# An antibody Fv against the helical face of Kyrpidia FliJ

The site on the flagellar protein FliJ from Kyrpidia posed a mixed chemical problem. Its helices exposed tryptophan, phenylalanine and leucine side chains among glutamates and arginines, so an antibody Fv had to cover greasy surface while accommodating charges of both signs. All structures and outcomes here were computed, and none was measured.

Target sequence: MRSAKRAARVREVQERLLQVRVSELEEAARRRDAVHQARDAWSGRLMEAAAPRQASISSAEWTLWQHWAAFVAGRVAELGNQLDAAERKVEQCREATLDQWKWAKTWGMLEERAAEEERHCRERREEKDREEAFLLRLAGESREG

Starting Fv: VH: QVQLQQSGADLVRPGASVKLSCTASGFTISNYDIHWVKQRPEQGLEWIGRIKPSAGSIKYAPKFQDKATLTADTSSNTAYLQLSSLTSEDTAVYYCGRGYFLYSWGQGTTLTVSS VL: DIVMTQSQKLMSTSVGDRVSITCKASQIVEAPGAWYQQKPGQSPKPLIYLAKYRFTGVPDRFTGSGSGTDFTLTINNVQSDDLADYFCLQDFTEIFTFGAGTKLELK

Backbone model:
Amino acid sequence: MRSAKRAARVREVQERLLQVRVSELEEAARRRDAVHQARDAWSGRLMEAAAPRQASISSAEWTLWQHWAAFVAGRVAELGNQLDAAERKVEQCREATLDQWKWAKTWGMLEERAAEEERHCRERREEKDREEAFLLRLAGESREG
Amino acid sequence: QVQLQQSGADLVRPGASVKLSCTASGFTISNYDIHWVKQRPEQGLEWIGRIKPSAGSIKYAPKFQDKATLTADTSSNTAYLQLSSLTSEDTAVYYCGRGYFLYSWGQGTTLTVSS
Amino acid sequence: DIVMTQSQKLMSTSVGDRVSITCKASQIVEAPGAWYQQKPGQSPKPLIYLAKYRFTGVPDRFTGSGSGTDFTLTINNVQSDDLADYFCLQDFTEIFTFGAGTKLELK
Repeated sequence: MRSAKRAARVREVQERLLQVRVSELEEAARRRDAVHQARDAWSGRLMEAAAPRQASISSAEWTLWQHWAAFVAGRVAELGNQLDAAERKVEQCREATLDQWKWAKTWGMLEERAAEEERHCRERREEKDREEAFLLRLAGESREG
Repeated sequence: QVQLQQSGADLVRPGASVKLSCTASGFTISNYDIHWVKQRPEQGLEWIGRIKPSAGSIKYAPKFQDKATLTADTSSNTAYLQLSSLTSEDTAVYYCGRGYFLYSWGQGTTLTVSS
Repeated sequence: DIVMTQSQKLMSTSVGDRVSITCKASQIVEAPGAWYQQKPGQSPKPLIYLAKYRFTGVPDRFTGSGSGTDFTLTINNVQSDDLADYFCLQDFTEIFTFGAGTKLELK
């Protein structure tokens, strides 16, 4: 039974899962950055939408302006909520990635220990085999005599 | 009263250039975006671009990037659309419009490009 | 560029009917669009902005709805005066785009 080989197979699975977790983290970060950029862009529109009252603006145009400003403010608030959610998702992915890294490291250590134990047992067996062969040679030599 | 008065109908030859005007009354163009829209006979509306006279900022639709030039003269309260290298495809009514939502429109200028 | 598609070029209706004119954007439009009415020989007249608000002077029978990619102009109790071309506009991006238009006529 080769426990080091079994540990190596588990380690390989854990490393592939780590690659998946890293990919998920990168995607979450890209989404967070995209939402952040969108919110910044809309915040810029909010500054324009808080526009000055001009002498030539009619009451009808002022009403359109107010509706636009309210719409922009609503979008900024909604994107703020989305940004909070995206940041939480990034944190979740970061924690999962760290946890998966620890598992891959753990199984890597277990593989090393199993390989070391198998080498030690093989070396001990080989030493015993050499000793027995030497003793049998001695027994054969003493008979001739 | 807020009005956008456009220049009169024009008949021009292929290959020429033309400059259409849009004069504002009741407001100062430097305070607003001025947009230009094209409408060919029996066809829909095409946005050409807009100019922000106070900032000197101009944006064109890609189709019109090499065809149209937007300018404004704040001293005369007039916006201009210049069209170059005219072809029969430029035969259309051209409108100017004011503001965030194209709330106010001029009456239109009919341009005919004919040999 | 965002393409605005009005799939119905011509709609036939009767006075008193309810008509819905649709407009579909090629991608999600984060700000709602606008609607314009044009009668022969006239400049376009604004109807709806921000998908749902009527411009001053527009009768209550005109309503707008929709978000994302799908926008609808609804005319309740159609009048003969409502026979015109109708255009949607996306004005969210720096480059405005109109739909190709929908002509409304009586049967």

Residues were numbered sequentially along each chain, without an antibody numbering scheme. At each step a script made replacements in the incumbent, the best design so far, and the result was compared with it.

## Around the target's H67 and W68

Step 1 made light-chain L50E in CDR-L2, and the predicted consequence for complex formation was a large loss. The leucine had rested against target H67, W68 and F71, whereas the variant could not be placed reliably. A carboxylate is costly to strip of water and probably suited this aromatic patch poorly. The starting design stayed.

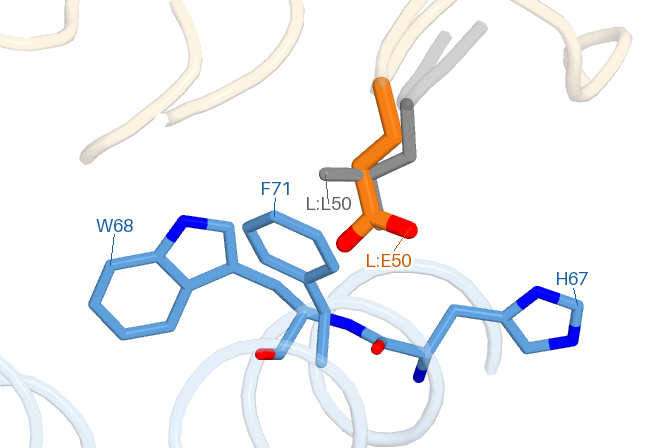
Light-chain L50E beside target H67, W68 and F71, with the old side chain gray, the new one orange and target residues blue. In every panel, a dashed line is a polar contact in that particular model; a bond that most other predictions lack is treated as absent in the text.

Once step 2 had made light-chain Y49V and Y53K, the modelled interaction was severely undermined. Framework Y49 had lain against target L64 and H67 and hydrogen-bonded to the latter, which Y53 in CDR-L2 also touched. No dependable binding geometry emerged. Losing both rings plausibly left the histidine unsupported, although this step could not apportion the blame. Both were discarded.

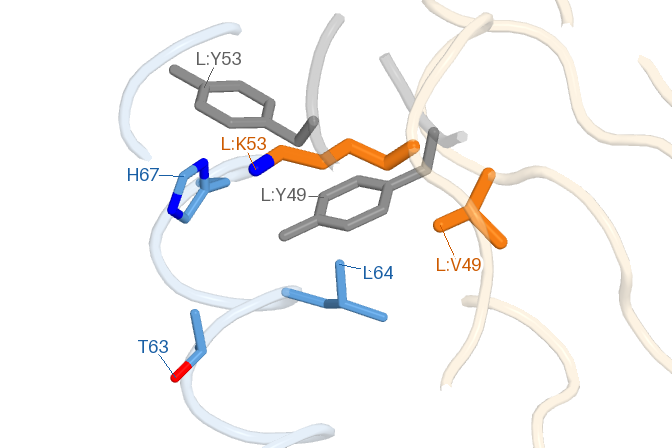
Light-chain Y49V and Y53K near target T63, L64 and H67.

Step 3 combined heavy-chain A55F and Y100P with light-chain D91F, which likely made the Fv a tighter binder. In CDR-H2, F55 reached target E48, where alanine had made no lasting contact. In CDR-H3, Y100 had only grazed target E48 and W68, while proline settled against L64 and W65. In CDR-L3, F91 met target W42, R45 and W68, which the aspartate had not engaged. Heavy-chain Y32 also gained target W65, and light-chain E30 stopped lying against W42. Better nonpolar coverage was a reasonable explanation, though no single replacement could take the credit. All three entered the incumbent.

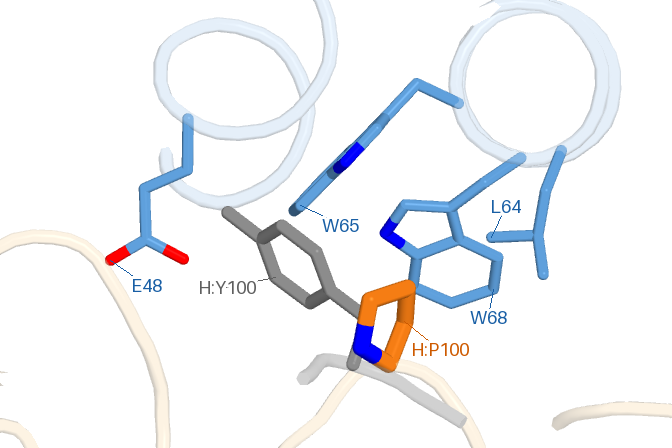
Heavy-chain Y100P among target E48, L64, W65 and W68.

With light-chain Y49V alone, in step 4, predicted binding worsened sharply. The tyrosine's contacts with target L64 and H67 gave way to an uncertain complex, so this replacement was damaging even with light-chain Y53 intact. Short, branched valine probably could not reproduce the ring's reach and flat surface. It was dropped.

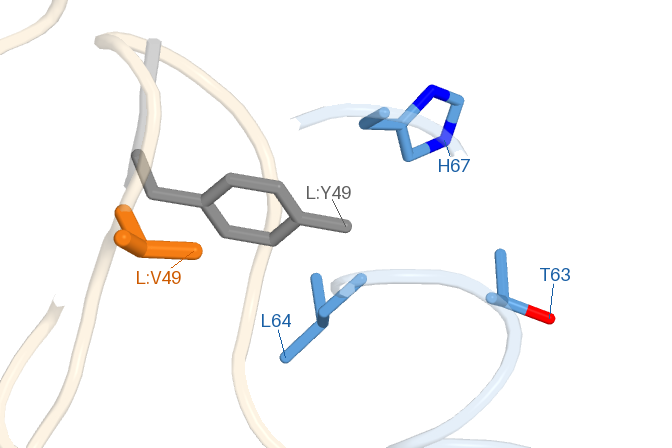
Light-chain Y49V near target T63, L64 and H67.

The light-chain Y49R variant of step 5 was expected to bind far more weakly than the incumbent. Again no trustworthy arrangement replaced the tyrosine's hold on target L64 and H67. Arginine offered length and hydrogen-bond donors, but a flexible, charged side chain was apparently no substitute for a ring. Tyrosine stayed.

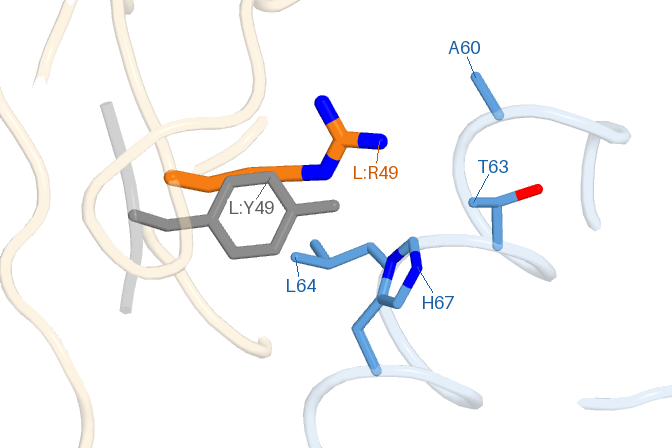
Light-chain Y49R with target A60, T63, L64 and H67.

## The F71 and E48 flanks

Step 6 changed CDR-L1 by light-chain P32A, and what followed for predicted binding was enhancement. Both residues touched target F71, so the differences lay elsewhere. Light-chain E30 gained target F71 and light-chain F92 gained R75, while light-chain A31 and T56 lost F71 and A60, respectively. Removing proline's ring may have let the loop settle differently. The alanine was carried forward.

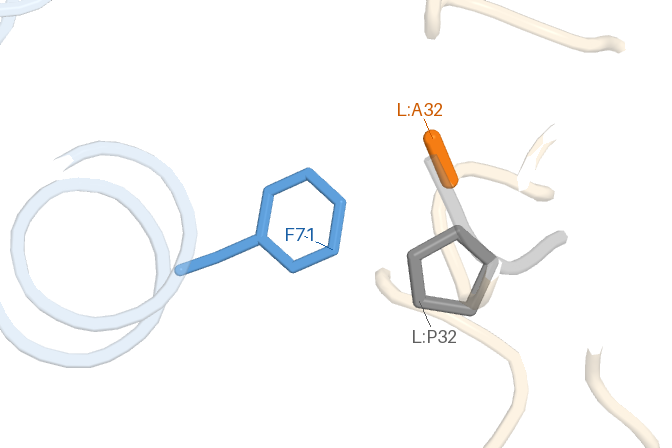
Light-chain P32A beside target F71.

Step 7 paired heavy-chain K52F with light-chain A31T, and the computed effect on complex formation was a gain. In CDR-H2, lysine had formed a salt bridge with target E48. Phenylalanine kept contact with E48 and extended to A51, while heavy-chain R50 took over the charge pairing. Heavy-chain N31 and Y32 gained target A51 and R53, respectively. Light-chain position 31 merely brushed target F71 before and after. The Fv seemed to have added nonpolar contact without forfeiting a salt bridge, though neither replacement was tested alone. Both were kept.

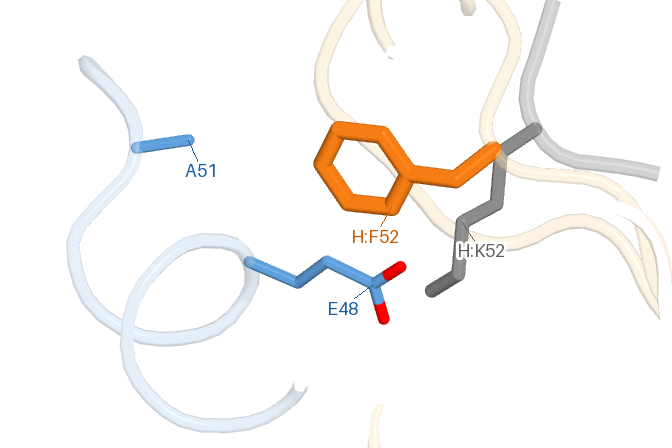
Heavy-chain K52F beside target E48 and A51.

After heavy-chain Y103H and light-chain A32Y in step 8, the predicted interaction was weakened. In CDR-H3, histidine still touched target L64 and now hydrogen-bonded to E61, against which tyrosine had rested. Light-chain Y32 still met target F71, but neighbouring E30 lost F71 and its salt bridge with R75. Heavy-chain D33 paired with target R45 yet approached the like charge of E48, as heavy-chain R50 did with R45. A bulky ring in CDR-L1 may have shifted the fit, but the two replacements could not be separated. Neither was kept.

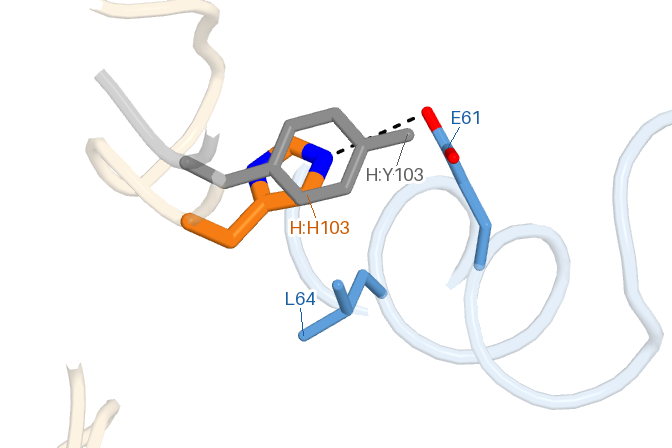
Heavy-chain Y103H beside target E61 and L64.

In step 9, heavy-chain N31E and light-chain L50T likely left the Fv neither tighter nor looser. In CDR-H1, glutamate kept the backbone hydrogen bond to target R53 and traded contact with A51 for contact with R53 and a hydrogen bond to the Q54 backbone. Threonine gave up the leucine's contacts with target H67, W68 and F71, and light-chain E30 again lost its salt bridge with R75. Unless gains elsewhere masked these losses, neither was indispensable, which suggested that charge had been the trouble in step 1. The incumbent stood.

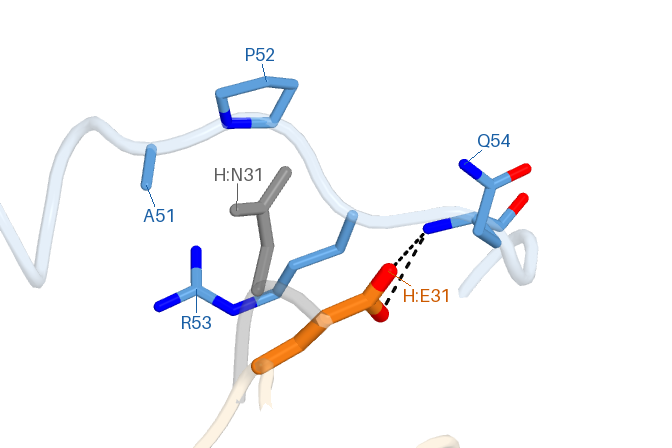
Heavy-chain N31E along target A51, P52, R53 and Q54.

## The perimeter and the aromatic contacts

With heavy-chain S57A and light-chain Y53W in step 10, modelled binding held. Alanine removed a CDR-H2 hydrogen bond to target E48, and tryptophan lay against target H67 as tyrosine had. The hydrogen bond was perhaps expendable because heavy-chain R50 already paired with that glutamate, and the larger ring found no new partner. Neither was adopted.

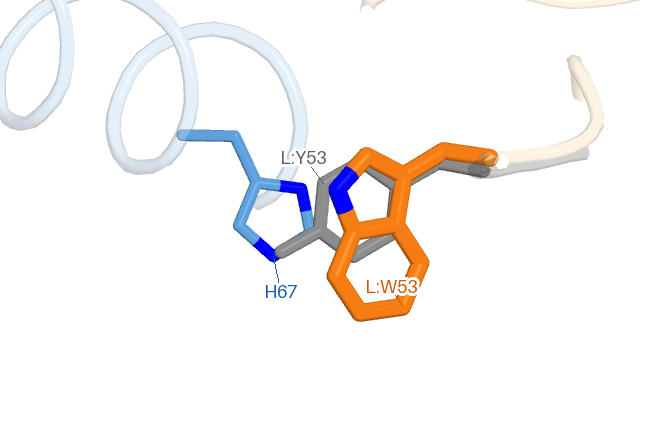
Light-chain Y53W beside target H67.

The step 11 variant, carrying heavy-chain T28K and F101G with light-chain Y49H, was expected to bind on par with the incumbent. Heavy-chain position 28 in CDR-H1 still only skimmed target Q54, while glycine surrendered the CDR-H3 phenylalanine's contacts with L64 and W68. Light-chain H49 retained target L64 but lost H67, including the hydrogen bond. The contacts did not explain why these losses cost so little. Set beside valine and arginine, however, histidine suggested that an aromatic ring mattered more here than the hydrogen bond. The incumbent remained.

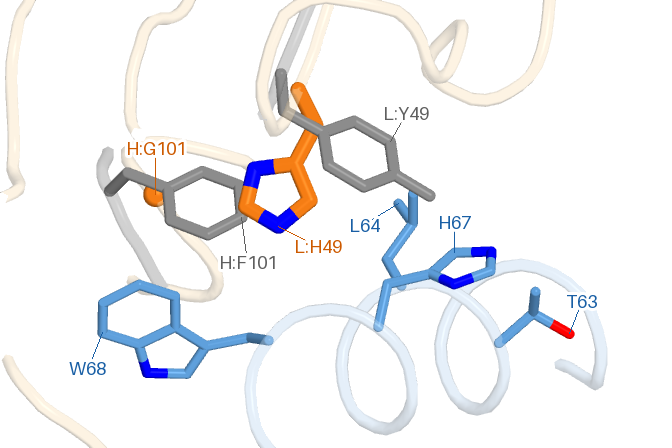
Light-chain Y49H and heavy-chain F101G near target T63, L64, H67 and W68.

Step 12 altered CDR-L3 by light-chain F92Y and T93S, with no net effect on predicted binding. Tyrosine preserved the contacts with target W42, F71 and R75 and the backbone hydrogen bond to R45, and added a hydrogen bond to R75. That bond may only have replaced one to water. Light-chain position 93 remained at the fringe of target R45. Neither was retained.

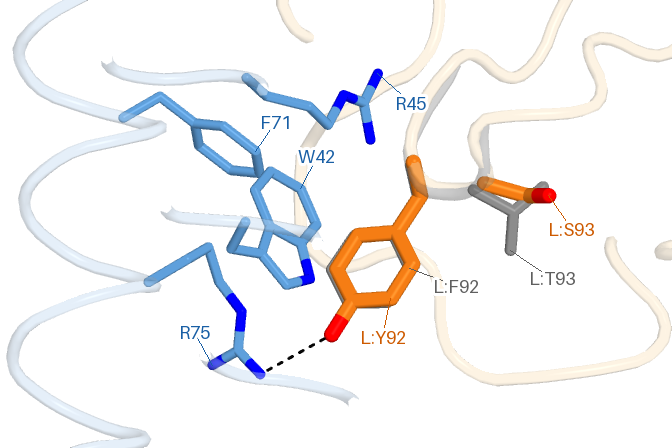
Light-chain F92Y and T93S with target W42, R45, F71 and R75.

Step 13 brought heavy-chain F27Y and F55W together with light-chain F92T, and the computed consequence for the complex was a loss. In CDR-H1, Y27 lost a marginal contact with target Q54, while in CDR-H2, W55 added A51 to M47 and E48. Threonine exchanged the ring's contacts with target W42, F71 and R75, and the bond to R45, for a backbone hydrogen bond to R75. The charge rearrangements of step 8 also recurred. Removal of the ring was a plausible cause, though it was not isolated. All three were dropped.

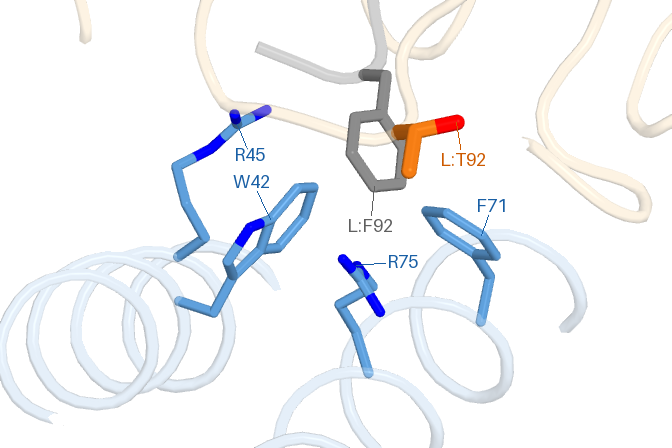
Light-chain F92T with target W42, R45, F71 and R75.

Once step 14 had made heavy-chain T28L, the predicted interaction was preserved as in the incumbent. Threonine had scarcely reached target Q54, and leucine made no consistent contact. Like the earlier lysine, it probably sat too far out to matter, and it was not kept.

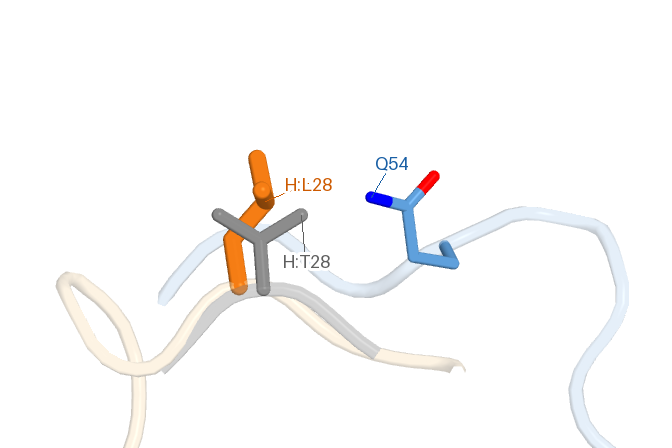
Heavy-chain T28L near target Q54.

## The assembled interface

The best design was the one from step 7, carrying heavy-chain K52F, A55F and Y100P and light-chain A31T, P32A and D91F. It was predicted to bind far better than the start, with moderate confidence in the modelled interface.

Final Fv: VH: QVQLQQSGADLVRPGASVKLSCTASGFTISNYDIHWVKQRPEQGLEWIGRIFPSFGSIKYAPKFQDKATLTADTSSNTAYLQLSSLTSEDTAVYYCGRGPFLYSWGQGTTLTVSS VL: DIVMTQSQKLMSTSVGDRVSITCKASQIVETAGAWYQQKPGQSPKPLIYLAKYRFTGVPDRFTGSGSGTDFTLTINNVQSDDLADYFCLQFFTEIFTFGAGTKLELK

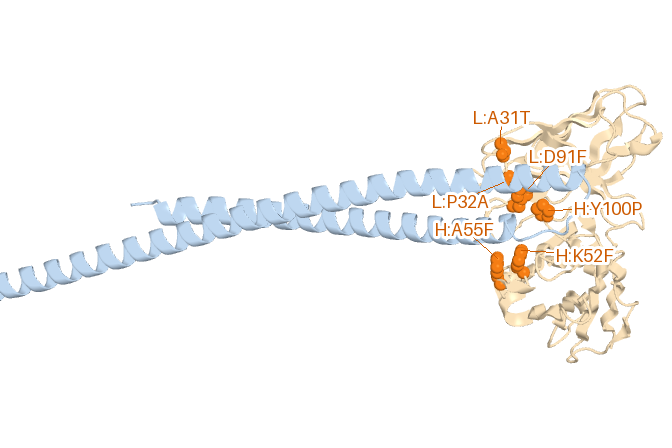
The final complex, with the target pale blue, the binder pale orange and side chains that differ from the start as orange spheres.

The predictions favored nonpolar coverage of target W42, L64, W65, H67, W68 and F71. The clearest preference was for a ring at light-chain 49. Light-chain 32 did best with small alanine, and light-chain 50 suited an uncharged residue. Designs with aromatics at light-chain 91 and 92 and heavy-chain 52 and 55, and proline at heavy-chain 100, fared well, although these were only tested in combinations. Around that core, heavy-chain R50 and R98 paired with target E48 and E61, and light-chain E30 with R75. Extra hydrogen bonds and changes at heavy-chain 28 brought no evident benefit. The predictions argued against valine or arginine at light-chain 49, glutamate at light-chain 50 and, less certainly, a bulky residue at light-chain 32 or loss of the ring at light-chain 92.